# Editing a nanobody against a Halovivax PIN-like protein

The target was a DUF5615 family PIN-like protein from Halovivax, possibly a single domain of it: MTTPPLLLDEHVPRVLEHTFDSSGYETVRADERFEPGTDDEQLFAWCRANGHVLCSNDRDFVSMAEGHDHAGVLLYTDQAWVRTHPRDVLNTVDYVVAEFGSAGLDGQIVWLEAWRDAR

The starting binder was a nanobody of 126 residues: DVQLVESGGGLVQAGGSLRVSCAASGRTFGISAMGWFRQAPGKEREFVAAISLVDDETYYADSVKGRFTISRDSAKNTVYLQMNSLKPEDTAVYYCAADRSALSLYNLSPSRFNYWGQGTQVTVSS

In silico complex, binder last:
Amino acid sequence: MTTPPLLLDEHVPRVLEHTFDSSGYETVRADERFEPGTDDEQLFAWCRANGHVLCSNDRDFVSMAEGHDHAGVLLYTDQAWVRTHPRDVLNTVDYVVAEFGSAGLDGQIVWLEAWRDAR
Amino acid sequence: DVQLVESGGGLVQAGGSLRVSCAASGRTFGISAMGWFRQAPGKEREFVAAISLVDDETYYADSVKGRFTISRDSAKNTVYLQMNSLKPEDTAVYYCAADRSALSLYNLSPSRFNYWGQGTQVTVSS
């Protein structure tokens, strides 16, 4: 099973990053790859060009993806869930990845909470 | 996969009110957007209102703002459109639509929704 590489927005908790990494996802943090003040459009463009799935809590990325090719966006809004149940978040992401299969997340904009109970 | 069934359409006098509903069933996991479109005779299907099922953000066509309210009941997988101050130009078939992609102001066209109901007729007499 092939996992996509992820770009994690600076607001994604370190505990979730470590959970993804220990499970075999390749991860890049925006605040480590890019200079402070890099705007969200630049982050999204990099993800698109480099085939990374963007993980973020900022719904503005839905608007940025409009009309553009992209490798996928994973969104969440429940900050407490992400900070306190990172294994459950990982399992949700695994389910989403498996459901989309070999076609991957290209062009998909996914709210993780909508998939949380599918498992 | 996902099935959408509208109900509540009918005939109403101008200035009146009507509530339509849409029930979703089947493989509803991952559905994050639901909304309403309408099509009058000889016209293209146009956006009316939509709601994000994750963060409850709502979106309305300018022609219905202040008159129509979209809401939902997550316990029943049902979305409602309360239509007040109805005008004859609101006469149309109202279609429920749903999708797994996240909802935004910039993706409110019919081509962005993958699941559709059969429609319910709303007729507003003068």

Every structure and outcome described here was computed, and none was measured. Residues are numbered sequentially along each chain, without an antibody numbering scheme.

All three binding loops of the starting design reached the target. CDR1 lay against the helical target residues E99, W115 and A118, while CDR2 met target R59 and W111. CDR3 formed a backbone hydrogen bond with the target's strand at I109 and ran past V62 and S63 to E66, on a target loop. Each step edited the working design, meaning the best one so far.

## CDR2 and CDR3 around target R59 and E66

The first step changed S to T at position 52 and D to W at position 55, both in CDR2. Binder S52 had grazed target R59 and W111, and D55 had formed a salt bridge with that arginine. Predicted affinity went down. T52 made no lasting contact, and W55 rested against target R59 and W111. Binder E57 took over the salt bridge, but binder Y59 lost its hydrogen bond to the arginine. An aromatic ring may have been a poor substitute for the acid, though neither edit was tested alone.

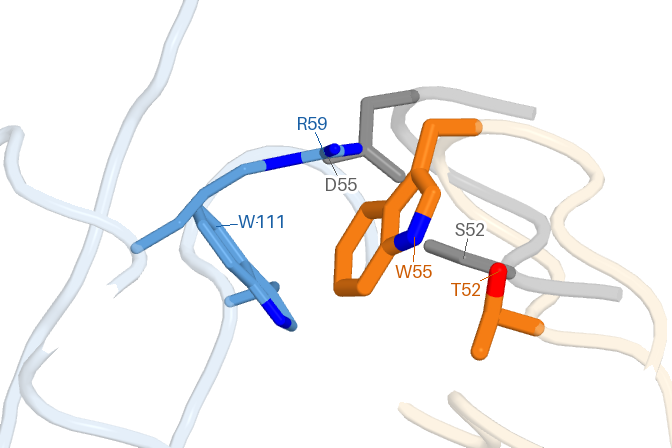
D to W at position 55 and S to T at position 52, with old side chains in gray, new ones in orange, and target R59 and W111 in blue. Throughout, dashed lines are the polar contacts of just the one model drawn; some don't hold up in repeat predictions, and the text doesn't count them.

Next came N to F at position 107 in CDR3, where the asparagine had only brushed target E66. This yielded a binder predicted to grip less firmly than the working design. The ring lay against target E66 and G67, while binder Y59 lost its hydrogen bond. A large hydrophobic group probably gained little beside this charged loop.

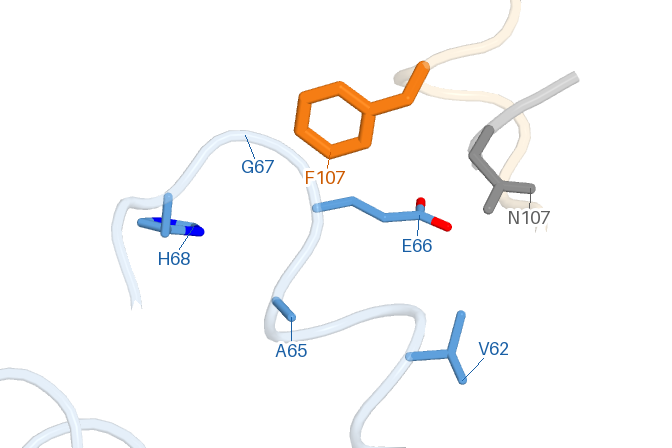
N to F at position 107, with target V62, E66 and G67.

The third step paired L to I at position 103 with R to K at position 112, both in CDR3. The backbone of binder L103 had hydrogen-bonded to target R59, and binder R112 had formed a salt bridge with target E66. The model said the pair strengthened the interface. Both interactions survived, and binder S104 now also touched target S63. These conservative edits may have seated the loop better, though the credit could not be divided. Both entered the working design.

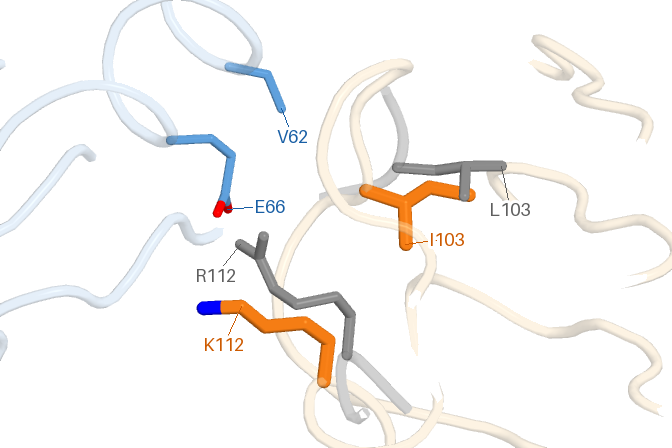
L to I at position 103 and R to K at position 112, with target V62 and E66.

S to D at position 104 was then combined with N to K at position 107. Binder S104 had nestled against target V62 and S63, and N107 had by now formed a hydrogen bond to target E66. The variant was predicted to bind far more loosely. D104 still touched V62 but sat near the like charge of E66, which K107 hardly reached. Repulsion was a plausible cause, along with the lost hydrogen bond.

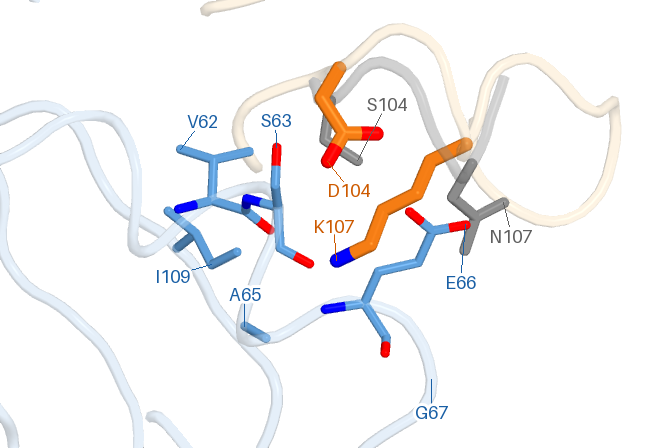
S to D at position 104 and N to K at position 107, with target V62, S63 and E66.

Another variant carried I to V at position 103 and S to M at position 104. The isoleucine had bonded to target R59 through its backbone, and the serine had sat against target V62 and S63. Of the two designs, this was by far the weaker predicted binder. It could not be placed reliably on the target, so there were no new contacts to interpret. Methionine may have been too long for the serine's space.

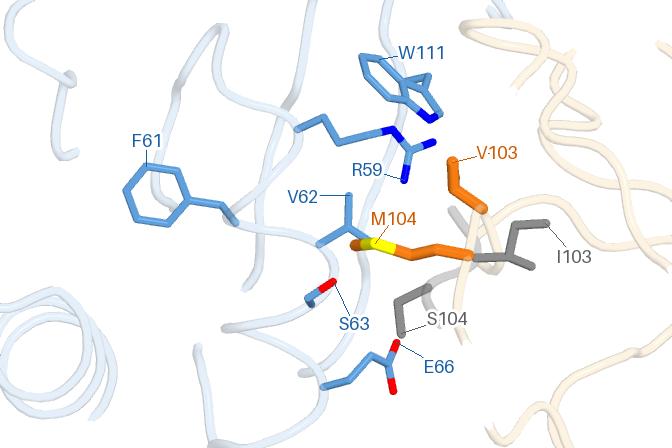
I to V at position 103 and S to M at position 104, laid onto the earlier design's pose, with target R59, V62 and S63.

## CDR3 between the target's strand and helix

The sixth step changed S to N at position 101, where the serine had hydrogen-bonded to target Q108. Predicted affinity went up. N101 kept that bond and also bonded to the backbone of target I109. The longer amide, which can both donate and accept hydrogen bonds, probably tied CDR3 more securely to the strand. The edit was carried forward.

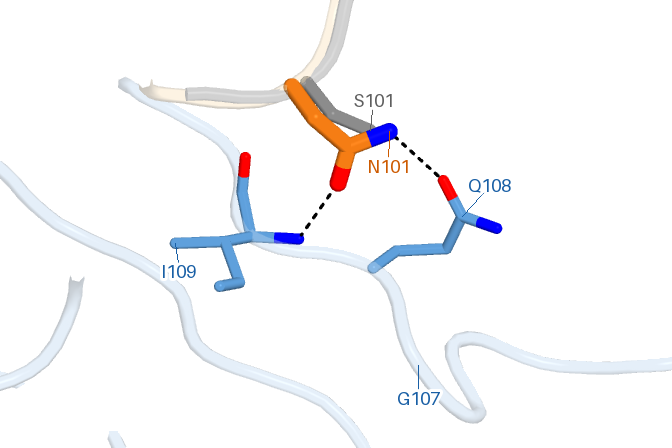
S to N at position 101, with target G107, Q108 and I109.

I to L at position 103 followed, together with S to I at position 104. The old residues had supplied the backbone bond to target R59 and the contact with target V62 and S63. The resulting binder had a much weaker computed grip, and no dependable bound arrangement emerged. Leucine had been tolerated at 103 in the starting design, so suspicion fell mainly on the bulkier, branched residue at 104.

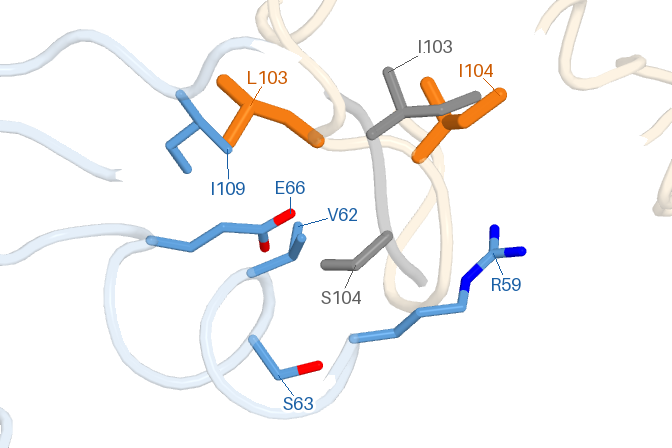
I to L at position 103 and S to I at position 104, with target R59, V62 and S63.

Y to V at position 106 replaced a ring that had leaned on target S63. According to the model, this greatly weakened the interface. V106 found no consistent partner, binder I103 lost its backbone bond to target R59, and binder D55 left target W111. Those wider losses suggested that valine, which branches close to the backbone, had disturbed the loop's shape.

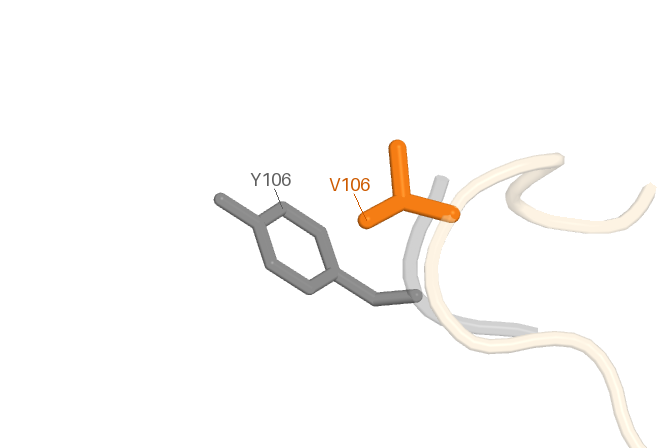
Y to V at position 106, with the old binder laid onto the new pose and no target residue near enough to draw.

The ninth step made I to Y at position 103, whose contact with target R59 had been through the backbone. Predicted binding became much looser. Y103 lay against target V62 and E66, but binder E57 and Y59 lost hold of target R59, and binder R100 left target W115. The large ring seemed to gain local contact by shifting the rest of the binder.

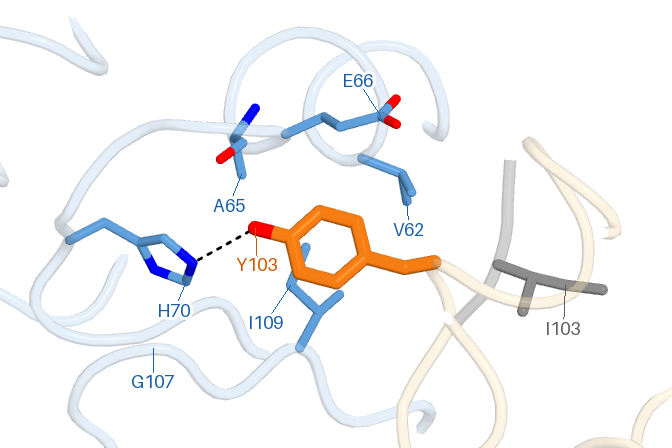
I to Y at position 103, with target V62, A65 and E66.

N to G at position 107 removed a side chain that had rested on target E66. The variant was predicted to be neither appreciably stronger nor weaker, and the working design kept its asparagine. Glycine scarcely touched E66. Binder K112 lost its salt bridge to that glutamate, while binder S104 gained a hydrogen bond to it, perhaps in compensation. The asparagine itself appeared dispensable.

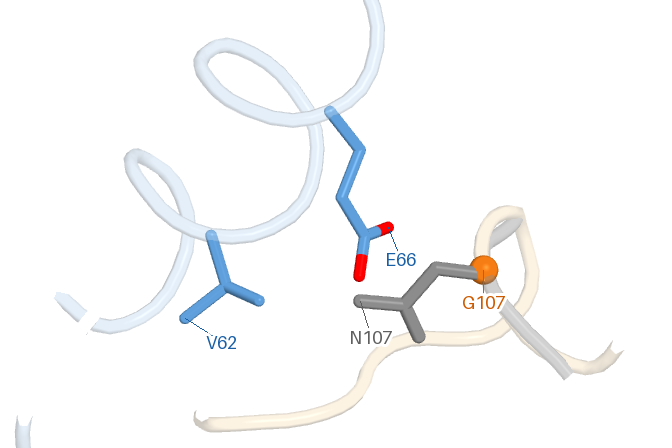
N to G at position 107, with target V62 and E66.

## CDR1 and the CDR3 contacts with target R59 and E66

In CDR1, the next edit was F to P at position 29. The phenylalanine had lain against the helical target residues Y95, W115 and A118. Predicted affinity rose. P29 kept Y95 and W115 but gave up A118, and binder G30 lost its backbone hydrogen bond to target A114. The contacts did not explain the gain, although proline may have stiffened the loop while still offering a nonpolar ring to the aromatic residues. It joined the working design.

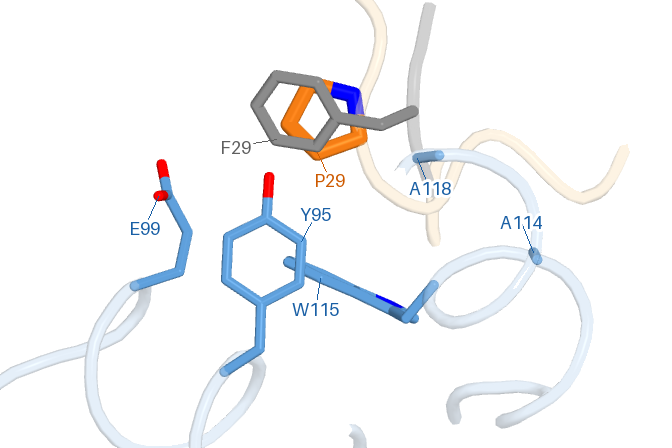
F to P at position 29, with target Y95, W115 and A118.

K to S at position 112 replaced the lysine that had paired with target E66. This gave a binder expected to grip far less firmly, and its position on the target was uncertain. Serine had neither the charge nor the reach for a salt bridge. However, that bridge had vanished harmlessly with glycine at 107, so the long side chain may also have supported CDR3.

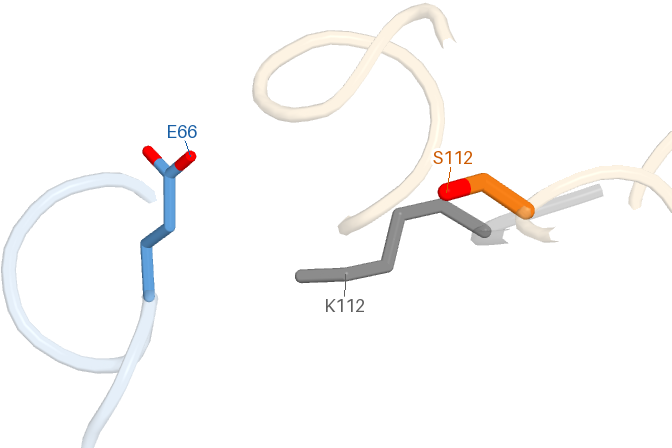
K to S at position 112, with target E66.

G to L at position 30 then came with I to T at position 103. Binder G30 had skimmed target A114, W115 and A118, and I103 had made the backbone bond to target R59. The modelled interface weakened sharply, leaving no trustworthy placement to inspect. Added bulk in CDR1, added polarity in CDR3, or both could have been responsible.

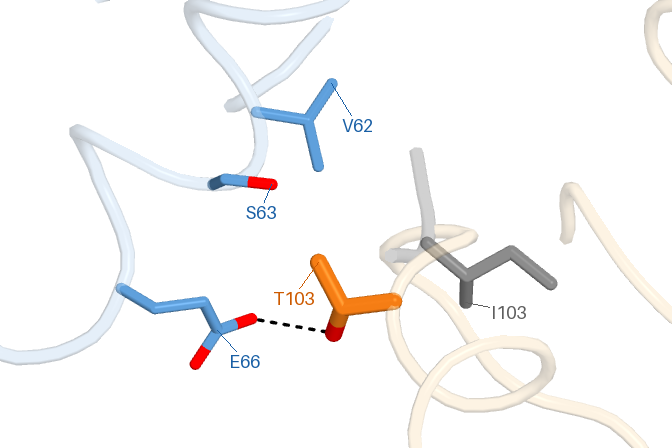
I to T at position 103, with target V62, S63 and E66.

## The loops around target W111 and its neighboring helices

The fourteenth step changed V to W at position 54 in CDR2, where the valine had fitted against target W111 and E113. The variant was predicted to bind much more loosely. W54 spread across target R59, V62, L75, T77 and W111, and CDR1 and CDR3 gained contacts too. Yet binder E57 and Y59 lost target R59, and binder D55 lost target W111. The tryptophan probably displaced CDR2 neighbors that mattered more than the surface it covered.

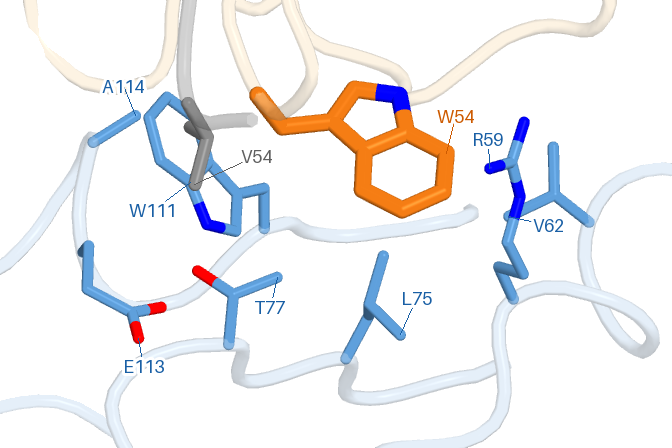
V to W at position 54, with target R59, V62, L75, T77 and W111.

S to E at position 52 was tried with E to N at position 57. The serine had lightly touched target R59 and W111, and the glutamate had lain along that arginine. This variant was the weaker predicted binder. E52 contacted and hydrogen-bonded to W111, while N57 had little contact with the arginine. Binder R27 gained a salt bridge with target E99, but binder P29 slid from target Y95 and W115 toward A118. Moving the acid apparently cost more than the new bonds returned.

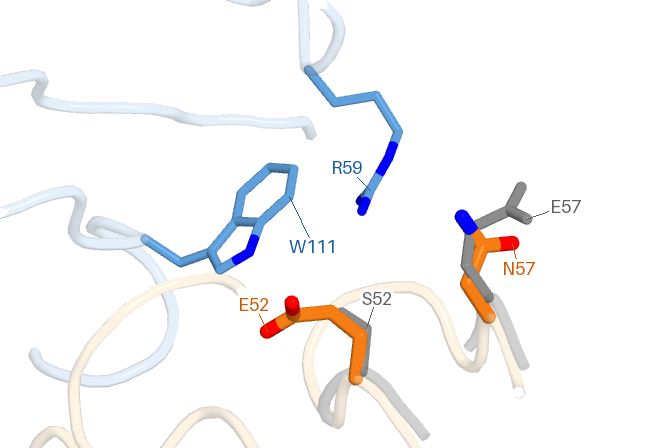
S to E at position 52 and E to N at position 57, with target R59 and W111.

Y to S at position 106 removed the ring, which by then lay against target S63 and E66. Predicted affinity stayed about the same, and the working design kept its tyrosine. S106 only grazed those residues. The ring was therefore not essential, which suggested that the earlier valine had suffered from its shape or hydrophobicity.

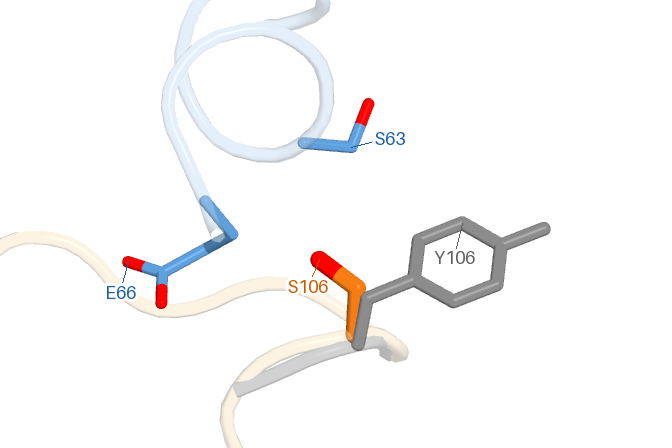
Y to S at position 106, with target S63 and E66.

Another step combined G to L at position 30 with Y to L at position 106. The glycine had sat at the fringe of target A114, W115 and A118, and the tyrosine against target S63 and E66. The resulting binder had a far weaker predicted grip. L106 kept the tyrosine's partners, and L30 pressed against W115 and A118. However, binder P29 left target Y95 and W115, and binder S32 left target W111. Leucine at 30 may have crowded CDR1, though it was never tested alone.

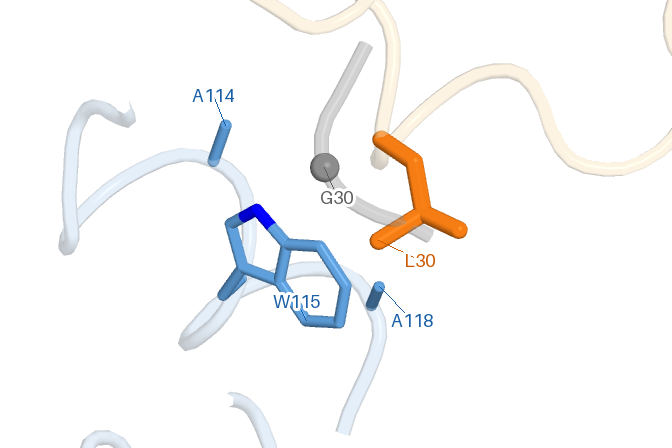
G to L at position 30, with target A114, W115 and A118.

Y to M at position 59 was paired with K to T at position 112. Binder Y59 had hydrogen-bonded to target R59, and binder K112 had bridged to target E66. The model indicated a greatly weakened interface. Neither new residue kept a steady contact, and binder E57 and I103 also lost the arginine. Methionine lacked the hydroxyl and threonine the charge, so both losses may have contributed.

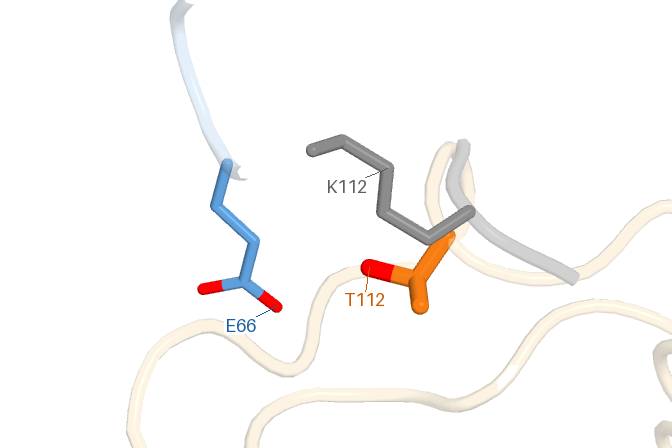
K to T at position 112, with target E66.

## The complete interface

The best design carried F to P at position 29, S to N at position 101, L to I at position 103 and R to K at position 112. Its predicted binding was far better than the starting design's, and its interface was modelled with confidence.

Its sequence was: DVQLVESGGGLVQAGGSLRVSCAASGRTPGISAMGWFRQAPGKEREFVAAISLVDDETYYADSVKGRFTISRDSAKNTVYLQMNSLKPEDTAVYYCAADRNAISLYNLSPSKFNYWGQGTQVTVSS

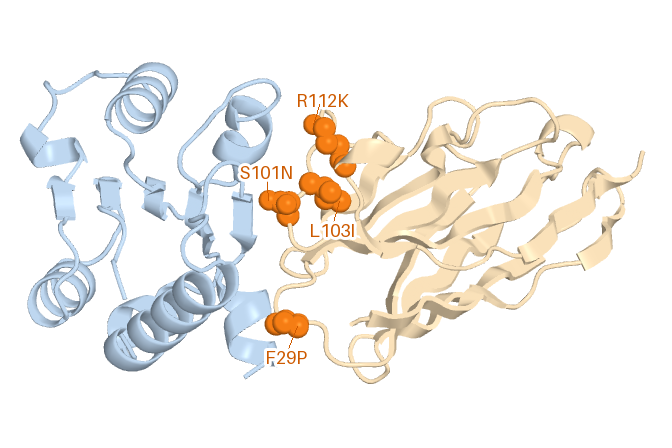
The whole final complex, with the target in pale blue, the binder in pale orange and the side chains that differ from the start as orange spheres.

## What this target wants from a binder

The predictions favored surrounding target R59 with polar partners: an acid at binder position 55, glutamate at 57, tyrosine at 59 and the backbone of 103. Compact binder residues S32 and V54 suited target W111. Along the target's strand, they favored an amide at binder position 101 for Q108 and I109, beside the backbone bond from binder A102.

Elsewhere they favored isoleucine at binder position 103, a small neutral residue at 104 and a long positive side chain at 112, facing target E66. Proline at binder position 29 suited target Y95 and W115, with glycine retained at 30 and binder R100 reaching target E99 and W115.

Binder positions 106 and 107 tolerated serine and glycine respectively, but fared worse in the predictions with valine at 106 or phenylalanine at 107. The models also disfavored large rings at 54 and 103, a short side chain at 112, and combinations that put bulk at 30, 55 or 104 or an acid at 104. Extra contact was no predicted benefit when it came at the expense of the network around target R59.